Biochemist: How does an antibody grip a site that mixes small side chains, hydrophobic patches and exposed carboxylates? Burying a polar group costs water contacts that the binder has to replace.

Structural biologist: That is the problem posed by this flagellar FlbD family protein from Thermoleophilia. All the structures and binding effects here come from computation rather than measurement.

Biochemist: The target sequence is: MITLHKLSGAAFVLNADLIETVESTPDTLITLVDRRRFMVAESVEDVVDAFTRYRRNVMNTPFMSGTMTAAEMAAS

The starting antibody Fv is: VH: EVHLQQSGPELVKPGASVKMSCKTSGYGSTSNIIHWMKQSHGKSLEWIGGISLKSGKTTYNQKFKVRATLTVGRSSSTAYMDLRSLTSEDSAVYYCVRHVFIRGDSIVVWGAGTTVTVSS VL: DIVLTQSPGSLTVSLGQRATISCRASESLKLAELEMLHWYQQKPGQSPKLLIYRASNLNFGIPARFNGSGSGTDFALTINPVEADDVATYFCQQTIREPLTFGGGTKLEIK

Folding the sequences together gives this model.
């Protein structure tokens, strides 16, 4: 799950595994694989960063660069 | 680095309108939304609303929707708030606020505030 | 609207003592495993400054003597030890539901 914000600033959580596309229109629009759409306050870059951090946390094994996870390297 | 520059203080009469500005500058991965907050002297903060710098889409606290209008300039770097039909209860400091996302951190940036004084 | 009730309204402590400020929400501020409650410090004549986000996370550059705790509807900000620089008004804020709302504030003074 990743935390995102509505244009009002109110927070919500999204299952990041369902994200199909992230577009600027000109606000950030997230389209899910089931075609639901969410307009969010985060930039496209911020959503991508949140997704990347989410994927590192889901990959809870030291499979990158020997015994260190990508999340451990990024967090340093 | 992100900065919010707010317009100078306003002294106005009851019934008048005031338009204040918030210009953002600098580098950073940021929320597209500028939020506006009201603080009357000695009181808490109230959220007035927010506006997208890119689309001009607005969201309002219903308490303020009748008298507050949020707009953006032709460039995407300046947000405006117009308050109309002012009373002494509108005397306050008005802040603009923006989120900045920096590698693993989230920073909230506040403007210095615009003081509005309604003489009655 | 979510009402945030802070207590006490003002608090006077001696230097080096512990100060505790309470914030109670009219609805749960829990979003999944997150608590969408934030703490701000505002010194006279200055803009508010974010101290604690999501109930317990210390904002960058904030001294470790500030600590946030609580969940659901009951939250606290603890300052230990209190220093002269901590004279300010403290506000809680919620970001789970529109409109965004703030607590009434707690003024901290040094004896």
């Amino acid at each position: 799950m990743i935390t995102l914000h509505k244009l009002s600033g109110a927070a919500f959580v999204l299952n990041a595994d369902l994200i199909e596309t992230v577009e600027s229109t000109p606000d950030t629009l997230i389209t899910l694989v089931d075609r639901r759409r969410f307009m969010v306050a985060e930039s496209v870059e911020d959503v991508v960063d949140a997704f990347t951090r989410y994927r590192r946390n889901v990959m809870n094994t030291p499979f990158m660069s020997g015994t260190m996870t990508a999340a451990e390297m990024a967090a340093s | 680095e992100v900065h919010l520059q707010q317009s100078g203080p306003e002294l106005v009469k009851p019934g008048a309108s005031v338009k204040m500005s918030c210009k953002t500058s600098g580098y950073g991965s940021t929320s597209n939304i500028i939020h506006w907050m009201k603080q009357s002297h000695g009181k808490s903060l109230e959220w007035i609303g927010g506006i997208s710098l890119k689309s001009g889409k607005t969201t309002y606290n219903q308490k303020f929707k009748v008298r507050a209008t949020l707009t953006v300039g032709r460039s995407s770097s300046t947000a405006y708030m117009d308050l109309r039909s002012l009373t002494s209860e509108d005397s306050a400091v008005y802040y603009c606020v923006r989120h900045v996302f920096i590698r693993g951190d989230s920073i909230v940036v506040w403007g210095a505030g615009t003081t509005v004084t309604v003489s009655s | 609207d979510i009402v945030l009730t802070q207590s006490p309204g003002s608090l006077t402590v001696s230097l080096g003592q512990r100060a505790t400020i309470s914030c109670r929400a009219s609805e749960s501020l829990k979003l999944a495993e997150l608590e969408m409650l934030h703490w701000y410090q505002q010194k006279p004549g200055q803009s508010p400054k974010l101290l604690i986000y999501r109930a317990s996370n210390l904002n960058f550059g904030i001294p470790a003597r500030f600590n946030g705790s609580g969940s659901g509807t009951d939250f606290a900000l603890t300052i230990n030890p209190v220093e002269a620089d901590d004279v300010a008004t403290y506000f809680c804020q919620q970001t789970i539901r529109e409109p965004l709302t703030f607590g009434g504030g707690t003024k901290l003074e040094i004896k």

Structural biologist: Numbering runs sequentially along each chain. Residues labelled heavy or light are the antibody's, and the rest are the target's. Each round is compared with the reference, the best design so far.

Biochemist: With light E98D, is the complex more or less stable?

Structural biologist: About equally stable in the prediction, so the reference stays. Light E98, in CDR-L3, hydrogen-bonds to the target's loop residue S8 and rests against it. The shorter aspartate gives up that packing but keeps the bond, which may be what matters.

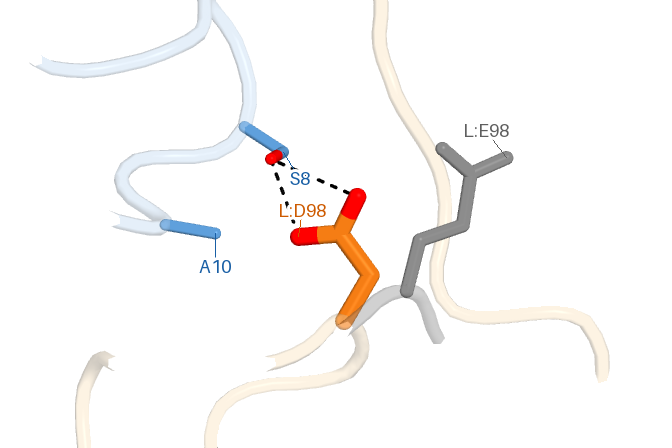
Light E98D near S8 and A10, with the old side chain gray, the new one orange and target residues blue. These views use one predicted model apiece and draw its polar contacts as dashes; only those that persist from model to model count as bonds in the text.

Biochemist: True or false: heavy S55T strengthens binding.

Structural biologist: False; predicted binding weakens. This CDR-H2 serine lies against P26 and hydrogen-bonds to D27. Threonine retains a hydroxyl, but its extra methyl may crowd the loop. The variant has no reliable pose in which to check that.

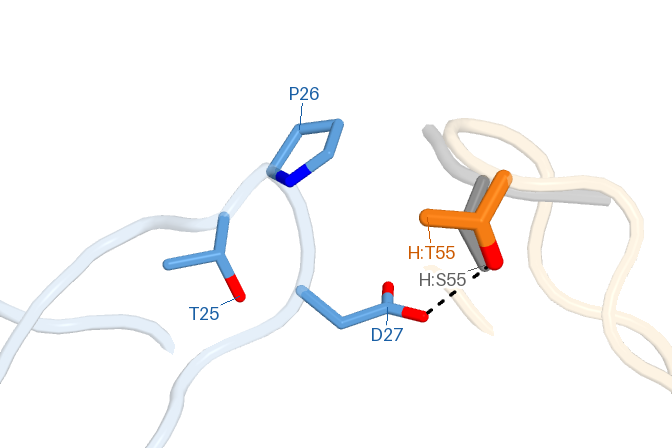
Heavy S55T beside T25, P26 and D27.

Biochemist: Does light L100I damage the interface?

Structural biologist: No, predicted binding holds, without displacing the reference. The CDR-L3 leucine packs against G9, whereas isoleucine only grazes S8, G9 and A10. The exact shape of this hydrophobic side chain seems to matter little.

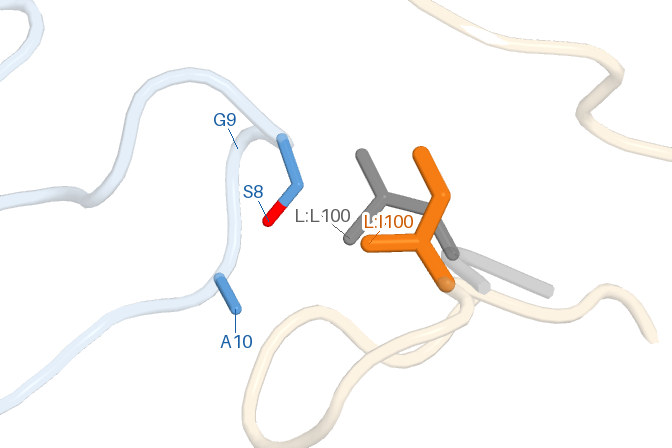
Light L100I with S8, G9 and A10.

Biochemist: Is heavy T30L a favourable change?

Structural biologist: Yes, it is predicted to be favourable, and it becomes the reference. The CDR-H1 threonine brushes S43 and D46, and leucine brushes only S43. Heavy T59 gains contact with L7, but it does that in both neutral rounds too, so the contacts don't explain the gain.

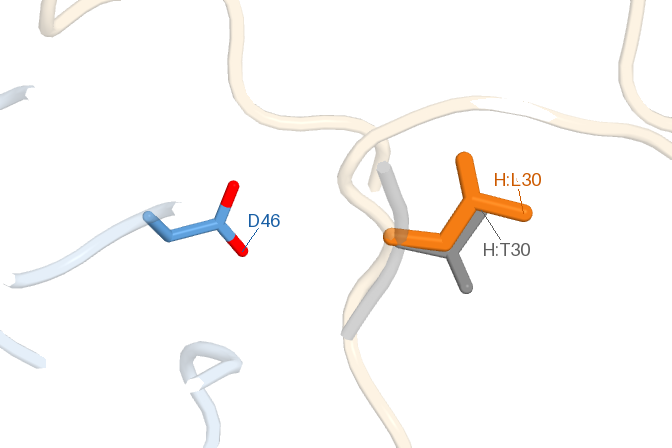
Heavy T30L near D46.

Biochemist: Does heavy I33L improve affinity?

Structural biologist: No, computed affinity drops. This CDR-H1 isoleucine touches both L7 and A41, while leucine reaches only L7. Light L100 also slides from G9 to A10. The two side chains are isomers, so branching next to the backbone probably helps span both hydrophobic partners.

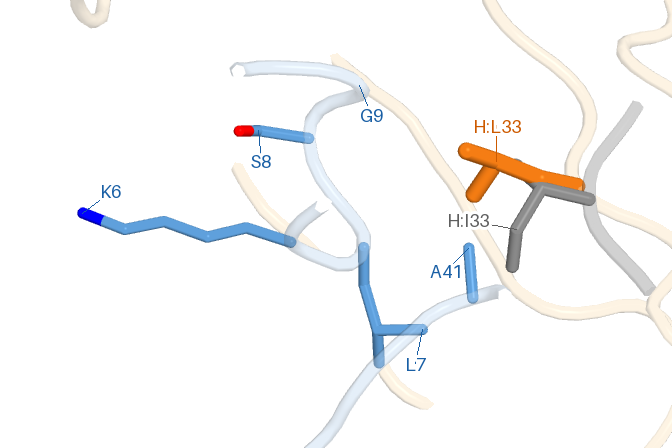
Heavy I33L among K6, L7, S8, G9 and A41.

Biochemist: With light E98Y, does the binder hold on more firmly?

Structural biologist: No, far less firmly in the prediction, and its placement becomes uncertain. Glutamate and aspartate both offer S8 a carboxylate. A bulky, uncharged ring presumably cannot fit and reproduce that hydrogen bond.

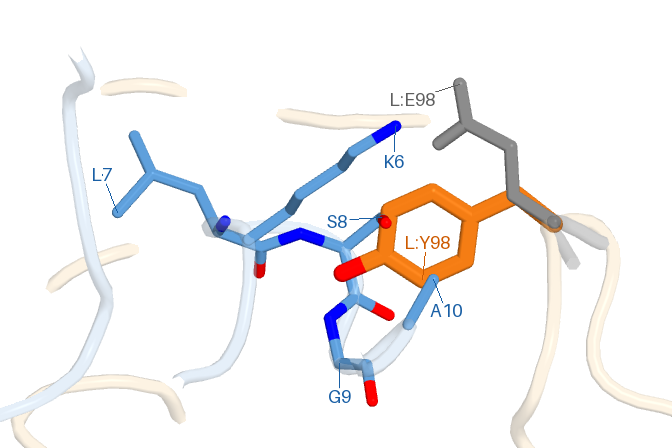
Light E98Y laid onto the earlier design's pose, with target residues K6 through A10.

Biochemist: Does heavy S55A make the complex more or less stable?

Structural biologist: Less stable, by prediction, with no dependable pose. Alanine removes the hydroxyl that bonds to D27. Since threonine also does worse, I infer that the position needs both a hydroxyl and a small size.

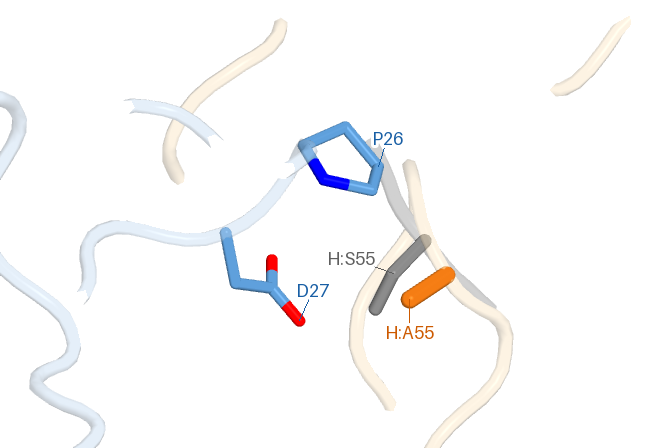
Heavy S55A next to P26 and D27.

Biochemist: True or false: heavy K54Y + heavy F101V strengthens binding.

Structural biologist: False; predicted binding is much weaker. In the reference, heavy K54 in CDR-H2 leans on P26, and heavy F101 in CDR-H3 covers H5 and E42. Tyrosine adds a rigid ring, while valine removes a broad packing surface. The model cannot settle on a pose, and either mutation could be responsible.

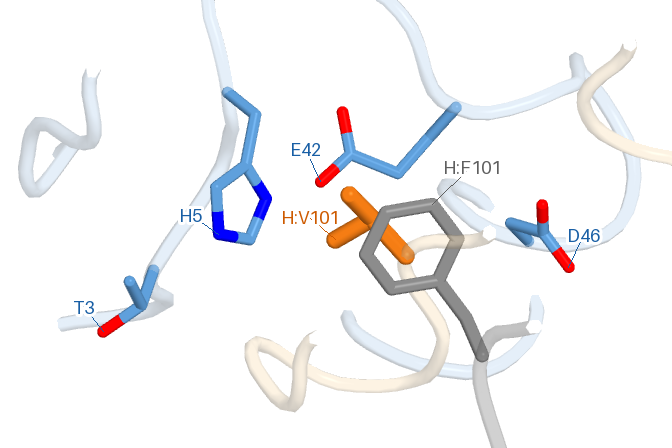
Heavy F101V laid onto the earlier design's pose, with T3, H5, E42 and D46.

Biochemist: Does heavy K57R + heavy H99Q damage the interface?

Structural biologist: No, the pair is predicted to benefit binding and becomes the reference. In CDR-H2, heavy K57 only packs against L7. Arginine keeps that contact, reaches M39, hydrogen-bonds to the side chain and backbone of T25, and forms a salt bridge with D27. Heavy Q99 in CDR-H3 skims G9, where histidine has no steady contact.

The pose shifts too, giving heavy R103 a backbone hydrogen bond to D46. Arginine's broad guanidinium group at heavy 57 is a plausible explanation, but neither mutation is tested alone.

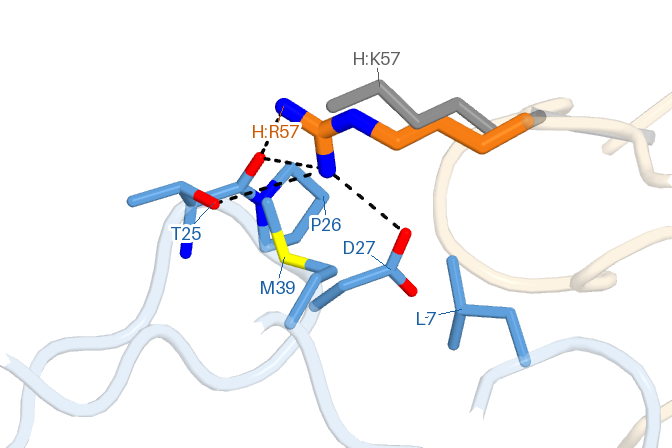
Heavy K57R with L7, T25, P26, D27 and M39.

Biochemist: Is heavy R57P + heavy R103H favourable?

Structural biologist: No, it is predicted to be strongly unfavourable, and no convincing pose emerges. Proline cannot supply heavy R57's salt bridge or hydrogen bonds, and it constrains the backbone. Heavy R103 bonds to D46 through backbone, which histidine could in principle preserve. I suspect the proline, though the effects aren't separable.

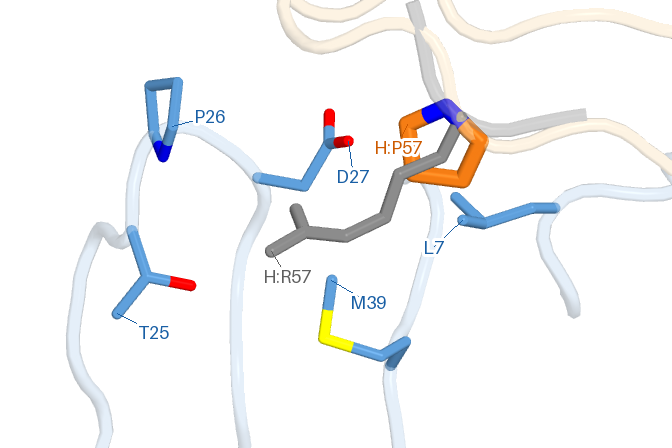
Heavy R57P facing L7, T25, P26, D27 and M39.

Biochemist: Does light K30R + light E33D + light I96V improve affinity?

Structural biologist: No, predicted affinity is steady, and the reference stands. The two CDR-L1 mutations preserve charge and have no lasting target contact before or after. At light 96 in CDR-L3, valine grazes A10 and A11 just as isoleucine does.

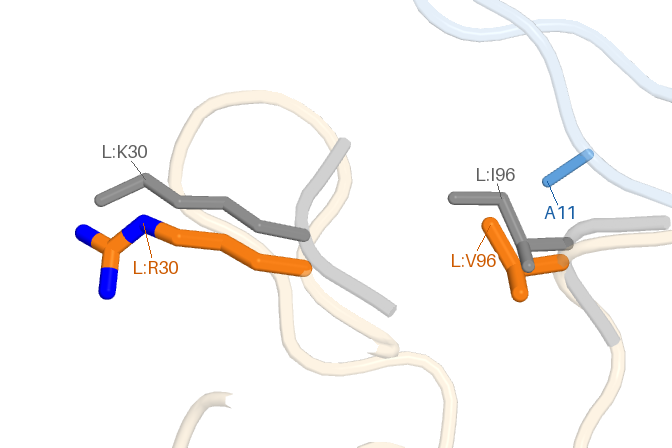
Light I96V and light K30R, shown with A11.

Biochemist: With heavy I102H + light I96Y, is the grip firmer?

Structural biologist: No, the modelled grip is about as firm as before, so neither is kept. Heavy 102 in CDR-H3 still only brushes D46, and light 96 still skims A10 and A11. These marginal positions seem to have room for rings without profiting from them.

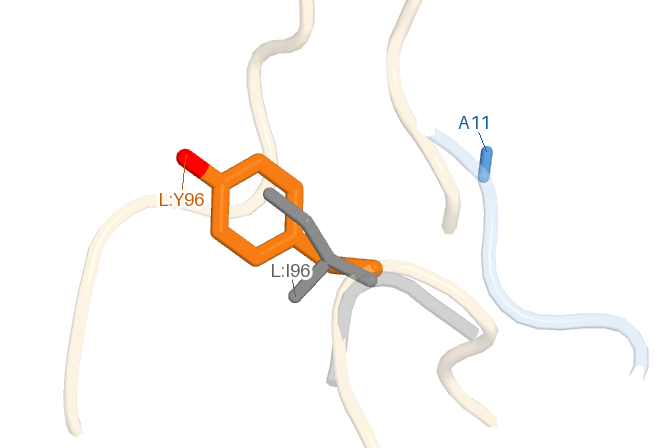
Light I96Y near A11.

Biochemist: Is the complex more or less stable with heavy G104S + light I96Y?

Structural biologist: Less stable, the prediction says. The CDR-H3 glycine just reaches R53 on the target's helix, and serine also brushes D49 and A50. The pose moves, and despite some new packing elsewhere, heavy R57 loses M39 and the T25 backbone, while heavy R103 loses D46.

Light Y96 keeps the same faint contacts and is tolerated in the previous pair. That suggests the loop needs glycine's small size or flexibility, though the serine isn't tested alone.

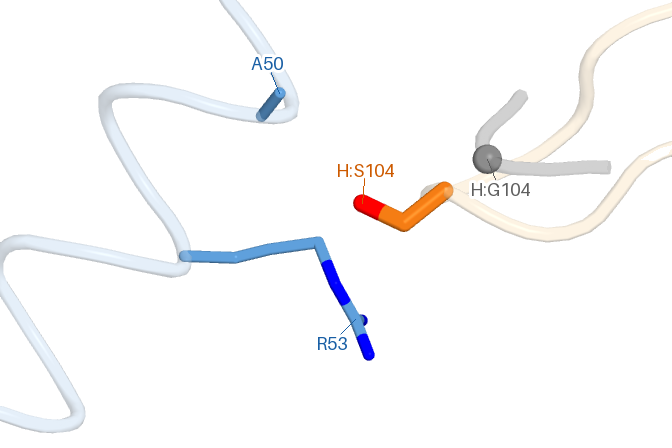
Heavy G104S by A50 and R53.

Biochemist: True or false: heavy V108F + light K30R + light E98D strengthens binding.

Structural biologist: True, predicted binding improves, and this becomes the reference. Heavy 108 in CDR-H3 and light 30 have no steady target contact with either residue, and light D98 keeps the bond to S8. In a shifted pose, heavy S29 bonds to D46, heavy H35 meets S8 and heavy S106 meets H5. Heavy R57's bond to the T25 backbone, heavy R103's bond to D46 and light L34's contact with T3 disappear.

Both light mutations appear in earlier neutral rounds, so the phenylalanine may be reshaping CDR-H3 indirectly, but no variant isolates it.

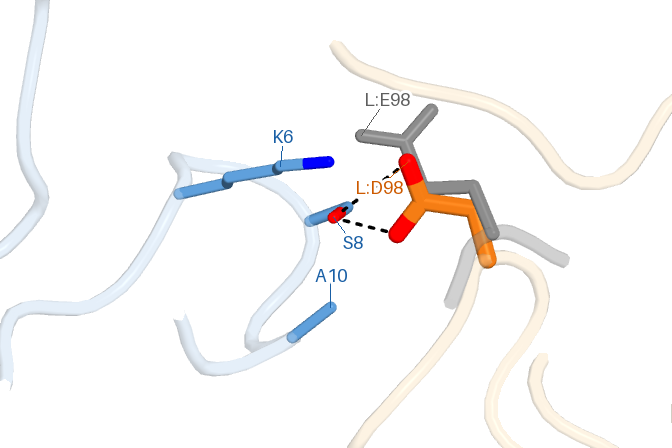
Light E98D with K6, S8 and A10.

Biochemist: Does heavy S31N + heavy F101H + light L100A damage the interface?

Structural biologist: Yes, predicted binding suffers badly. Heavy F101 covers H5, A41 and E42, but the more polar histidine lies against E42 and D46, and heavy S106 also loses H5. Light A100 is too short to keep leucine's hold on G9 and A10. Heavy N31 in CDR-H1 merely adds a faint touch of E42 to serine's faint touch of A41.

Light L34 and light M36 gain some packing, apparently too little. Two weakened hydrophobic contacts could explain the loss, though I can't apportion it.

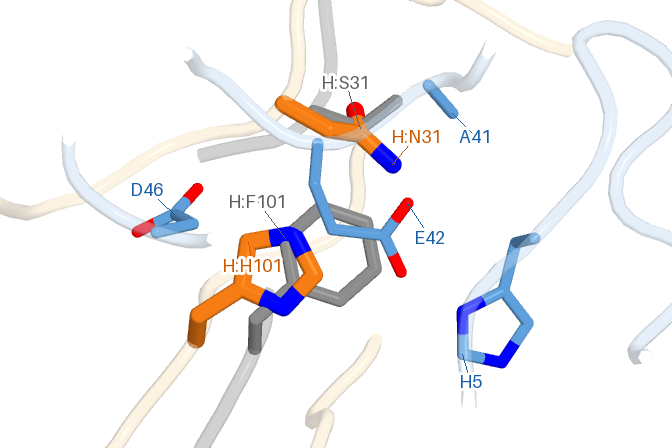
Heavy F101H and heavy S31N with H5, A41, E42 and D46.

Biochemist: Is heavy N32G + light M36F + light I96V favourable?

Structural biologist: It is predicted to be neutral, so it isn't carried forward. In CDR-L1, phenylalanine packs against T3 and A11, where methionine only grazes A11. Glycine drops heavy N32's slight contact with A41, and light V96 behaves like isoleucine. Heavy S29 loses D46, heavy H35 loses S8 and heavy R57 loses M39, so gains and losses may cancel.

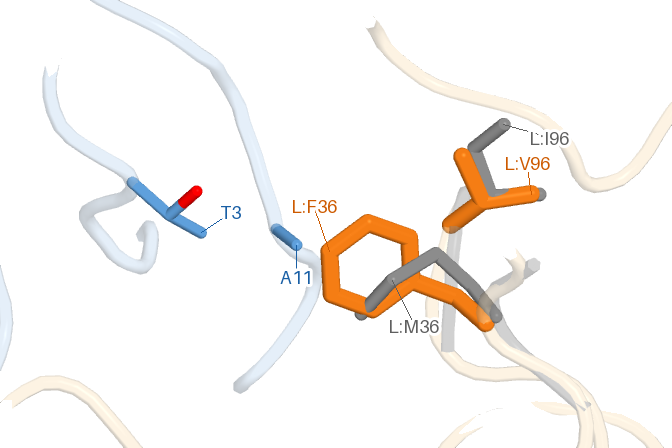
Light M36F and light I96V with T3 and A11.

Biochemist: Does heavy S55F + light D98N improve affinity?

Structural biologist: No, predicted affinity falls sharply, with no trustworthy pose. Phenylalanine removes the hydroxyl for D27 and adds bulk beside P26, consistent with the other losses at heavy 55. Asparagine could still hydrogen-bond to S8 but lacks the charge, and its share of the loss is unknown.

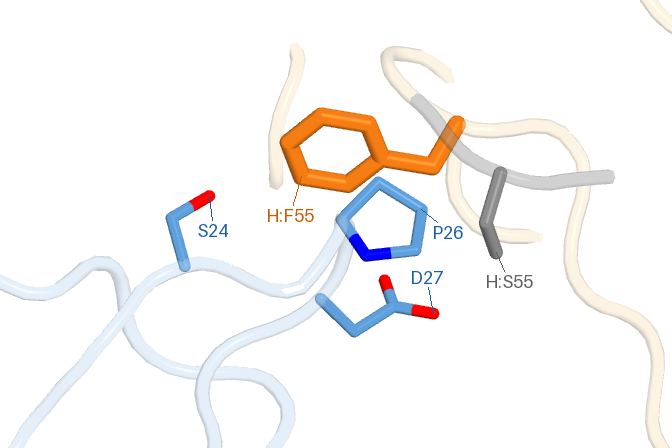
Heavy S55F beside S24, P26 and D27.

Biochemist: Which design comes out best overall?

Structural biologist: The one carrying heavy T30L + K57R + H99Q + V108F and light K30R + E98D. It is predicted to bind far better than the start, with moderate confidence in the interface.

Its sequence is: VH: EVHLQQSGPELVKPGASVKMSCKTSGYGSLSNIIHWMKQSHGKSLEWIGGISLKSGRTTYNQKFKVRATLTVGRSSSTAYMDLRSLTSEDSAVYYCVRQVFIRGDSIFVWGAGTTVTVSS VL: DIVLTQSPGSLTVSLGQRATISCRASESLRLAELEMLHWYQQKPGQSPKLLIYRASNLNFGIPARFNGSGSGTDFALTINPVEADDVATYFCQQTIRDPLTFGGGTKLEIK

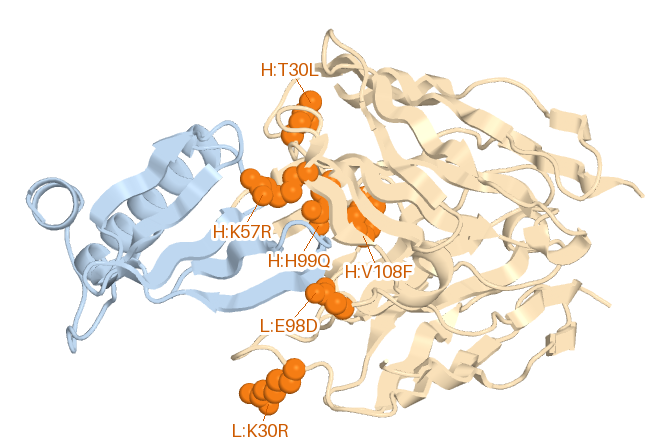
The whole final complex, with the target pale blue, the binder pale orange and side chains that differ from the start as orange spheres.

Biochemist: So what does this target want from a binder?

Structural biologist: The predictions favour a polar network around D27, made of heavy S52, a small hydroxyl at heavy 55 and arginine at heavy 57, which also packs against L7 and M39. They favour isoleucine at heavy 33 between L7 and A41, and probably phenylalanine at heavy 101 over H5, A41 and E42.

On the light chain, they favour a carboxylate at 98 for S8 and leucine or isoleucine at 100 near G9 and A10. Light L31 packs along A11 to V13, and light T95 pairs with the A11 backbone, though neither is varied.

They argue against replacing heavy S55 or putting a ring at light 98. Less directly, they warn against proline at heavy 57, a side chain at heavy 104, and shrinking heavy 101 or light 100. Marginal positions such as light 96 appear tolerant, but offer no clear gain.